# Reshaping a minibinder against a Bacteroides DUF4304 protein

We started with an 81-residue helical minibinder that lay across strands and loops of its target, a DUF4304 domain-containing protein from Bacteroides.

The target: MENCSRYLLIMDSKEFKKRFGKIAKSYGFKSAYGGWYKENDECISLFWLQKSSYVNEFYLNLRAYIQGAFDRHYSINKEIMKSSFGHVIDQITGNSIFDLEDVTMSDEERTKRLEATFSDVIVPFTTQTLSKVGIIKMFEEKRIYLTPAVREELGIE

The starting binder: MSVFNKVLKAIYDAVEKAENAEDFQERMNEIKEKYGEDFGKDQWINIYELAKEAVLQILSDEEKIEEFLEVIEELMEEERQ

Folding the sequences together gives this model.
């Protein structure tokens, strides 16, 4: 009676990822190759959770690909989803919601923060990076870095 | 701009501006010193893979490319230890 099931409140990485994916699905994202994406005729916008090899936490990777850039048509596959590359690249670090050892956050609180991460970070990023105009605007507002080659493909300085 | 994007920009600048492999290594070491605590080991390995892409994208001198890629490989090896 003294030992309750509190030790079971530490979130398992599989359960965390399952919950994360349920929220992603509710926002209309498709899943493939362990990640989530949306695409249209201009762009692919995607994200995936990278498990650290050294600590019990996830890194959130954000990517976008511009169709036609470098004379290539991009299709969702393992390489595209999990590559270190991309035409727009970002990684979210230092966010305690991805720290699986954080016992100060209740399961309900973590879910709430995950939903906020979608509405405040993931959805705005993916929505704006689904068009060339959106990507250019993010760059002009200094919200992302674009490599010289990508800027050339977009016709911008 | 995120810390990740700041590092990416700094790496592209280093590849573009470095005069030789020794200068490149010094610039990469400065980036690591400035941002080292912002990322873990596996993240730095990923960042160095992006640095290799920057070398291949920006440089055309085959000897310089080989030398800069070797610098990056040494940095990756140091990180794995």
């Amino acid at each position: 009676m003294e030992n309750c099931s509190r030790y079971l409140l530490i979130m398992d990485s599989k359960e965390f990822k399952k919950r994360f994916g349920k929220i992603a699905k509710s926002y209309g994202f498709k899943s493939a190759y362990g990640g989530w994406y949306k695409e249209n005729d201009e762009c692919i916008s995607l994200f995936w959770l990278q498990k650290s090899s050294y600590v019990n936490e996830f890194y959130l990777n954000l990517r976008a690909y511009i169709q036609g850039a470098f004379d290539r048509h991009y299709s969702i596959n393992k390489e595209i989803m999990k590559s270190s590359f991309g035409h727009v690249i970002d990684q979210i670090t230092g966010n305690s919601i991805f720290d699986l050892e954080d016992v100060t956050m209740s399961d309900e609180e973590r879910t709430k923060r995950l939903e906020a991460t979608f509405s405040d970070v993931i959805v705005p990023f993916t929505t704006q990076t689904l068009s060339k105009v959106g990507i250019i605007k993010m760059f002009e507002e200094k919200r992302i870095y674009l490599t010289p080659a990508v800027r050339e493909e977009l016709g911008i300085e | 701009m995120s810390v990740f994007n700041k590092v990416l920009k700094a790496i592209y600048d280093a590849v573009e501006k470095a005069e030789n492999a020794e200068d490149f290594q010094e610039r990469m070491n400065e980036i690591k010193e400035k941002y080292g605590e912002d990322f873990g080991k596996d993240q730095w390995i990923n960042i160095y893979e992006l640095a290799k892409e920057a070398v291949l994208q920006i440089l055309s001198d085959e000897e310089k490319i080989e030398e800069f890629l070797e610098v990056i490989e040494e940095l990756m090896e140091e990180e794995r230890q």

The binder's first helix rested on target I89 to Q91 and the loop around Y145. Its third helix ran from target Y54 and Y59, past F85, to A149. All structures and binding changes here were computed, not measured. Each candidate was built on, and compared with, the best design so far, the template.

## K9D + Y12I + L50P + E53S

Binder K9 and Y12 shared target Y145, while L50 and E53 shared target F85. These replacements were predicted to weaken binding sharply. I12 lost the tyrosine's reach to target T147 and P148, and proline probably strained the third helix.

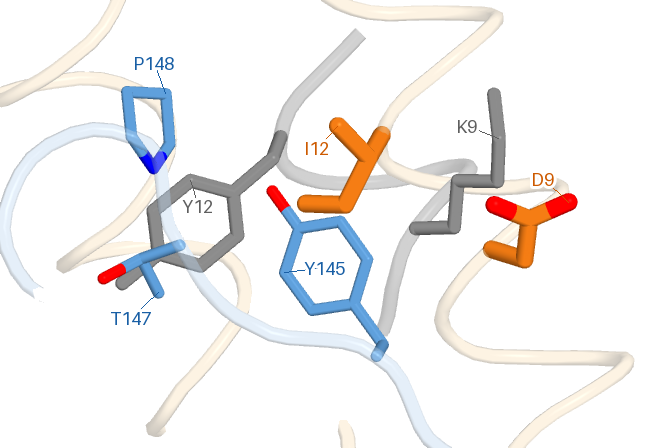
Y12I and K9D (old side chains gray, new orange) beside target Y145, T147 and P148 (blue). Each close-up shows one of several predicted models, with close polar atoms joined by dashes; some don't hold up in repeat predictions, and the text doesn't count them.

## F4L + E53I

Binder F4 lay on target I89, D90 and Q91, and E53 on target F85. Predicted binding hardly moved, so the template stayed. L4 gave up only target I89 and I53 still met F85, suggesting that aliphatic side chains could serve.

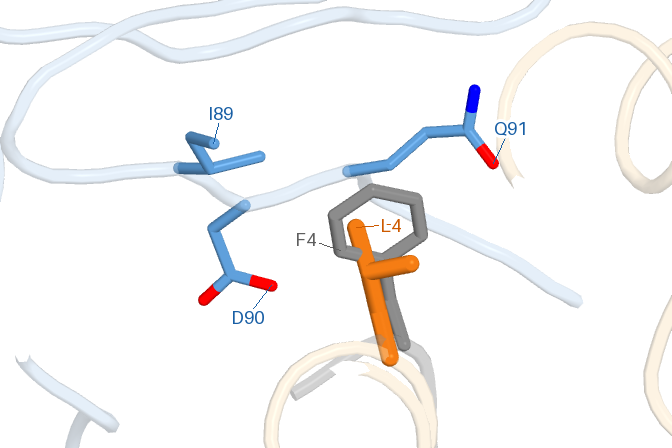
F4L beside target I89, D90 and Q91.

## N29R + Q57E

Binder N29 had no steady contact, while Q57 hydrogen-bonded to the backbone of target A149. The prediction stayed level, and neither replacement was kept. The glutamate added a hydrogen bond to target T147, without evident benefit.

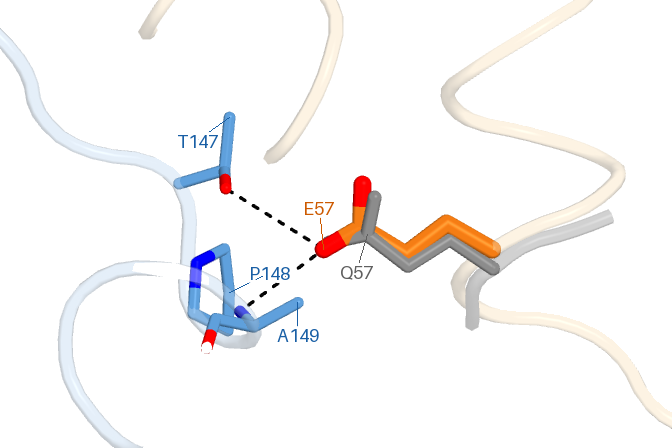
Q57E beside target T147, P148 and A149.

## G40L + N46Q

Binder G40, in a loop, had no steady partner, and N46 hydrogen-bonded to target Q50. This pair was predicted to strengthen binding and entered the template. L40 now covered target V55 and E57, while Q46 bonded to target Q50, Y59 and Q91. Either the added packing or glutamine's longer reach could explain the gain.

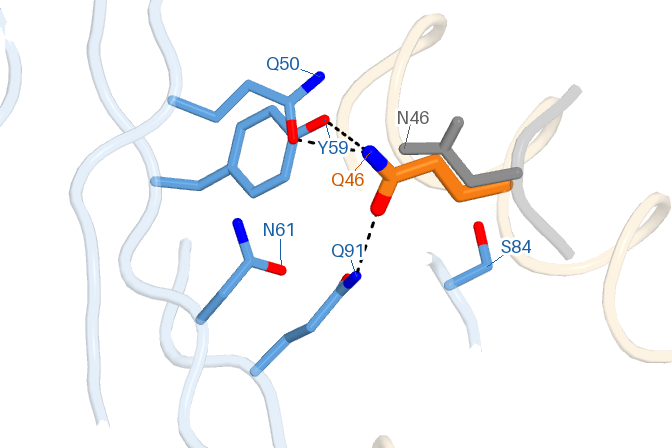
N46Q among target Q50, Y59 and Q91.

## M1I + L8E + D42P + Q43H

Binder M1 and L8 touched target Y145; D42 hydrogen-bonded to target S52 and S53, and Q43 to target Q91 and T93. Modelled binding weakened drastically. The binder could not be placed reliably, so lost hydrogen bonds remained only a plausible cause.

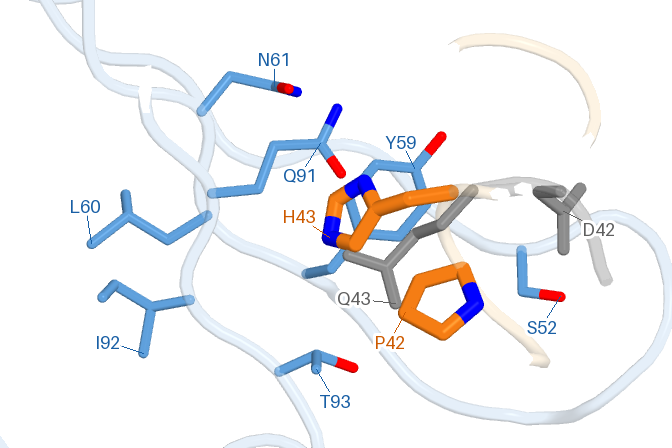
D42P and Q43H, laid onto the template's pose, near target S52, Y59, Q91 and T93.

## F4Y + L8Y + Q43L + L50H

Binder F4 and Q43 met the target's Q91 strand, L8 touched target Y145, and L50 grazed target S84 and I89. The candidate was predicted to bind more weakly. Y8 traded target Y145 for I89, and L43 packed without hydrogen bonds. Perhaps these changes outweighed H50's new bond to the target backbone.

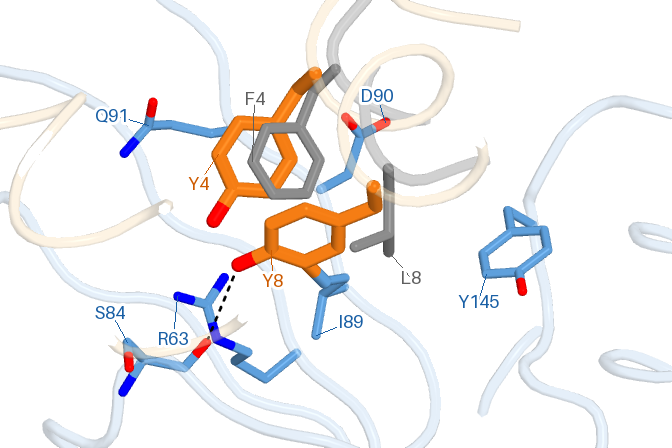
F4Y and L8Y near target I89, D90, Q91 and Y145.

## D42L + Q43L

Binder D42 and Q43 both leaned on target Y59 and hydrogen-bonded around it. Two leucines there weakened predicted binding. L42 kept only target Y54, and L43 only target T93. Leucine resembles aspartate in shape, so the missing polar groups probably mattered.

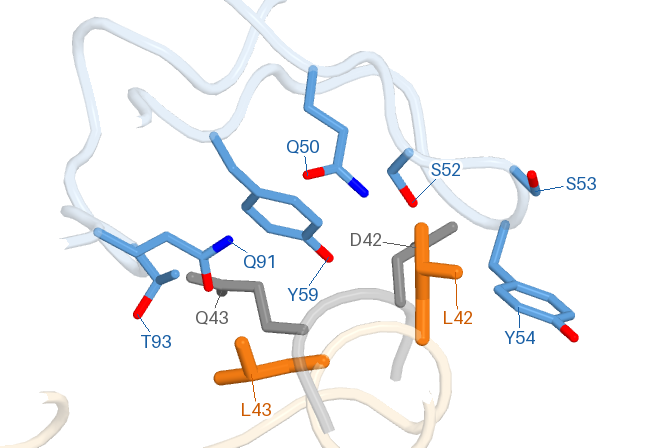
D42L and Q43L near target S52, Y54, Y59 and T93.

## F4N + K41N

Binder F4 covered target I89 to Q91, and K41 lay against target Y54. A large loss of binding was predicted. No dependable placement emerged, though short, polar asparagines would presumably offer less packing surface at both sites.

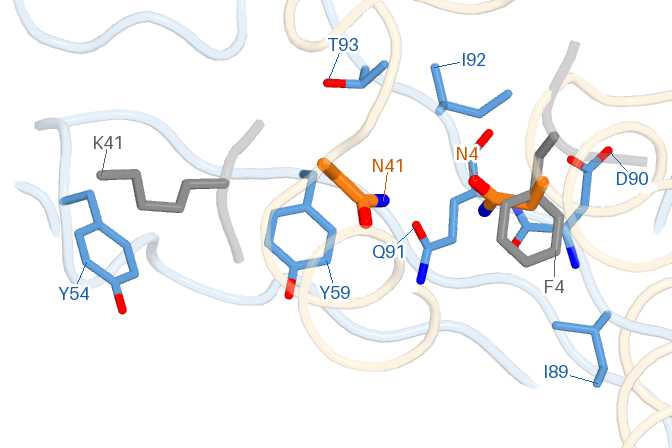
F4N and K41N, laid onto the template's pose, near target Y54 and I89 to Q91.

## F4L + L50E

Binder F4 sat on target I89, which L50 only brushed. Predicted binding became much weaker. L4 again lost that contact, and E50 lay against target F85. Since F4L had been tolerated in another background, the likelier culprit was a negative charge beside a hydrophobic patch.

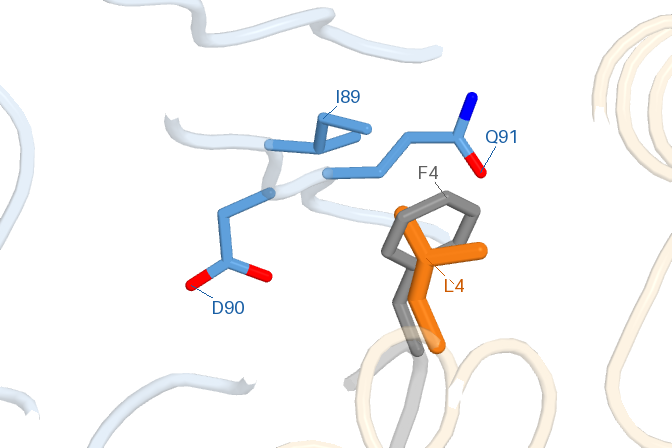
F4L against target I89, D90 and Q91.

## F39L + L40K + Q43D + Q57E

Binder F39 and Q43 touched target T93, L40 covered target V55 and E57, and Q57 held target A149. The combination was predicted to weaken binding greatly. K40 formed a salt bridge with target E57 but left V55, and the shorter D43 lost target Y59 and Q91. One ion pair apparently could not repay the losses.

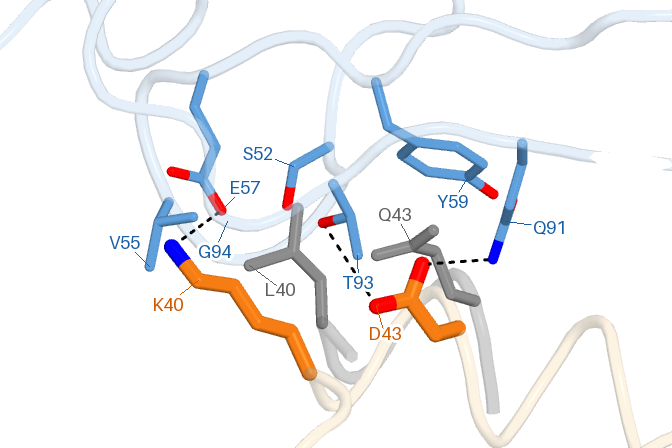
L40K and Q43D near target V55, E57, Q91 and T93.

## K9M + Q43I

Binder K9 rested on target Y145, and Q43 bonded to target Q91 and T93. Computed binding was essentially unchanged, and the template stood. M9 kept its contact, while I43 packed against target Y59 and Q91. Neither the lysine's charge nor the glutamine's hydrogen bonds seemed indispensable.

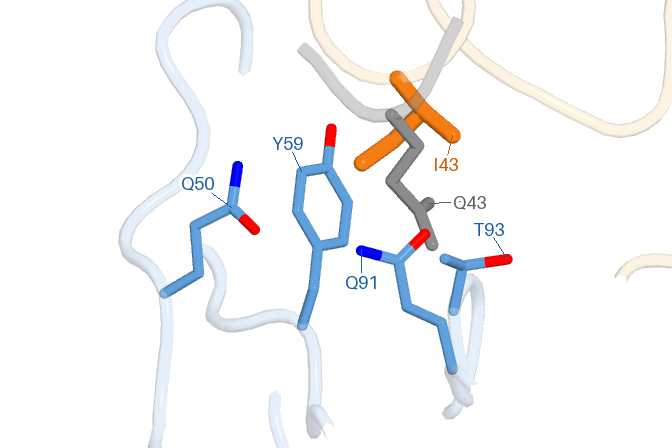
Q43I beside target Y59, Q91 and T93.

## D42P + L50M

Binder D42 bonded to target S52 and the S53 backbone, while L50 skimmed target S84 and I89. Expected binding fell steeply. M50 packed more fully, but P42 retained only target Y54. Proline cannot reproduce aspartate's side-chain hydrogen bonds, making it the stronger suspect.

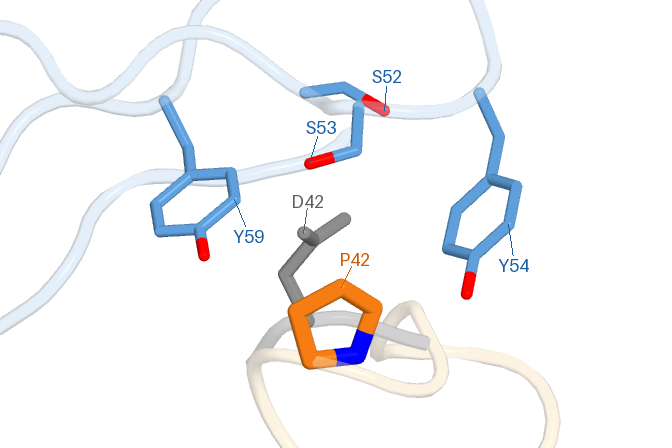
D42P beside target S52, S53, Y54 and Y59.

## K9V + D38N + F39D + L40R

Binder K9 touched target Y145, D38 and F39 lay by target T93, and L40 met target V55 and E57. Far weaker binding was predicted. V9 kept its partner, but N38 and D39 had none. R40 formed a salt bridge with target E57 and left V55, again suggesting that charge was a poor substitute for hydrophobic packing.

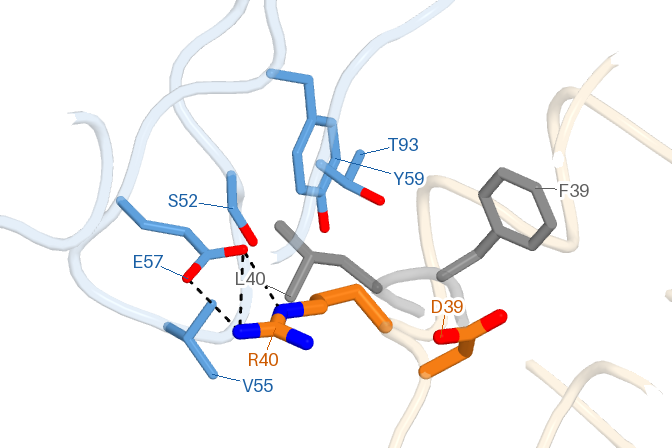
L40R and F39D near target V55, E57, Y59 and T93.

## L40V + I45E + Q46I + L50R

Binder L40, I45 and L50 lay by target V55, Y54 and I89 respectively, and Q46 bridged target Q50, Y59 and Q91. Replacing them weakened modelled binding severely. V40, E45 and I46 made only glancing contact, and R50 met target F85. Lost packing and lost hydrogen bonds probably both contributed.

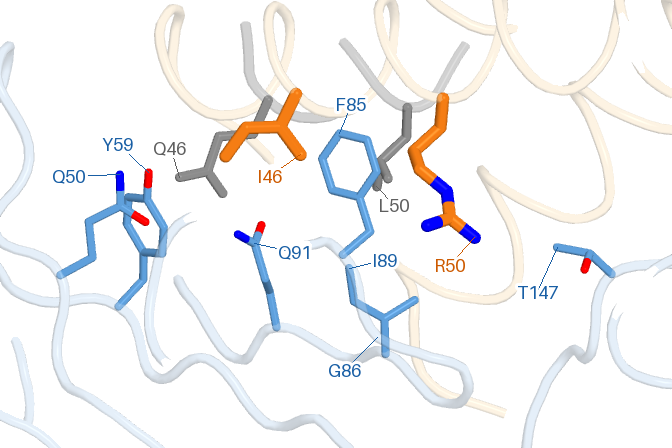
Q46I and L50R near target Q50, Y59, F85 and Q91.

## I11L + Y12W + E19K + I58M

Of these binder residues, only Y12 had steady contacts, with target Y145, T147 and P148. The set was predicted to strengthen binding, and all four were carried forward. W12 kept those partners and reached target F85, while M58 brushed target P148. The larger ring was a plausible cause, though it was never tested alone.

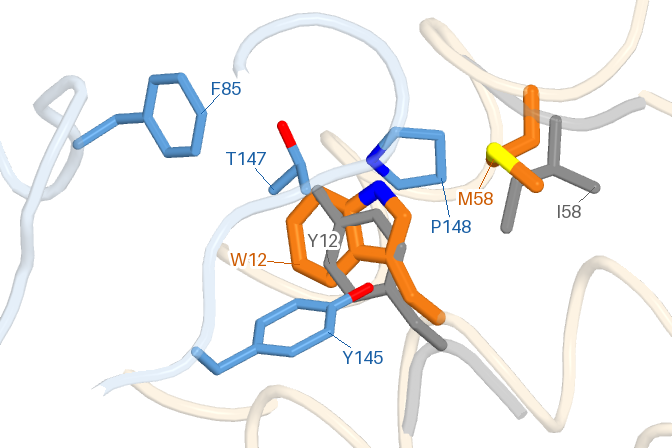
Y12W and I58M near target F85, Y145, T147 and P148.

## E26K + Q57E

Binder E26 was off the interface, and Q57 now only grazed target F85, T147 and A149. Predicted binding strengthened, giving us a new template. Binder E57 hydrogen-bonded to target T147 and the A149 backbone; K26 made no steady contact. Q57E had brought no gain alongside N29R, so either its changed surroundings or E26K may have mattered.

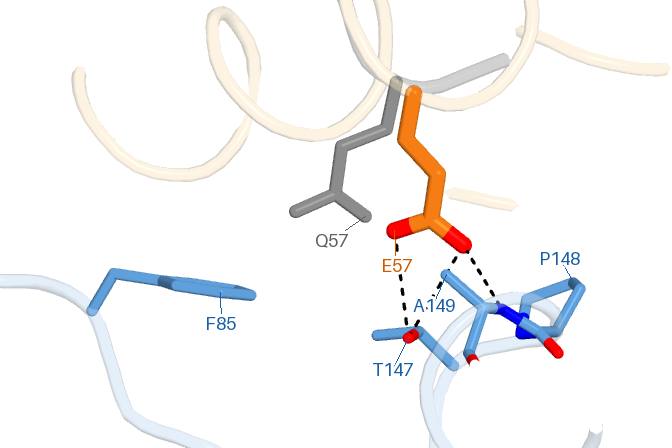
Q57E near target F85, T147 and A149.

## N5Q + K9E + W12Y + E70K

Binder N5, K9 and W12 gathered around target Y145, while E70 had no steady partner. These replacements were predicted to weaken binding. Q5 kept its hydrogen bonds but stopped packing against target Y145, and binder E57 lost its bond to target T147. E9 and Y12 kept their partners, so the contacts explained the decline only partly.

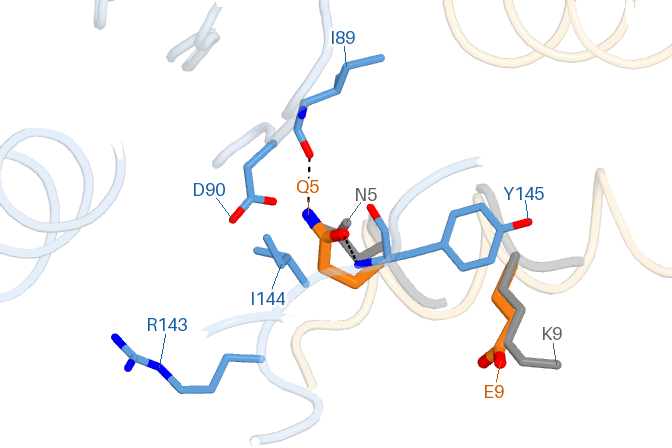
N5Q and K9E near target I89, D90, I144 and Y145.

## I11L + Y12W + E19K + E26K + G40L + N46Q + Q57E + I58M

The best design carried these eight replacements. Its interface was confidently modelled, and it was predicted to bind far more strongly than the start.

Its sequence: MSVFNKVLKALWDAVEKAKNAEDFQKRMNEIKEKYGEDFLKDQWIQIYELAKEAVLEMLSDEEKIEEFLEVIEELMEEERQ

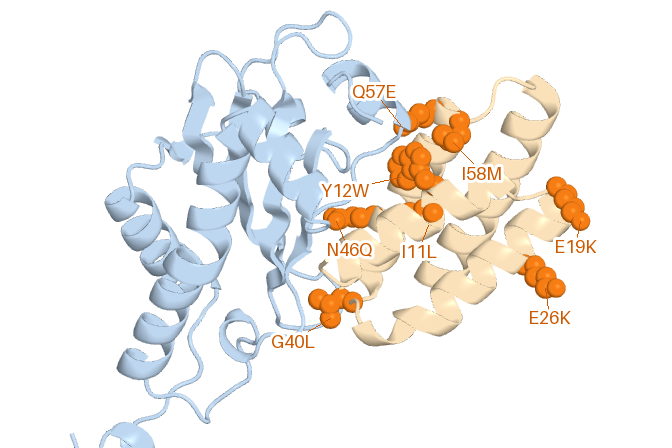
The final complex, with the target pale blue, the binder pale orange and the replaced side chains as orange spheres.

So what did this target want? On the binder's first helix, the predictions favored a hydrophobic residue at 4 against the target's I89 to Q91 strand, asparagine at 5 bonding to target D90 and nearby backbone, and a large aromatic at 12 over target Y145 and P148.

Further along, they favored leucine at 40 against target V55, then polar side chains of suitable reach: aspartate at 42 for target S52 and S53, glutamine at 46 for target Q50, Y59 and Q91, and glutamate at 57 for target T147 and A149. Leucine suited position 50 beside target F85, while binder positions 9, 43 and 53 allowed some hydrophobic alternatives.

The predictions disfavored proline in the third helix, charge at 40 or 50, a small polar residue at 4, and losing the hydrogen bonds at 42 or 46. Because replacements always came in groups, each of these preferences remained an inference.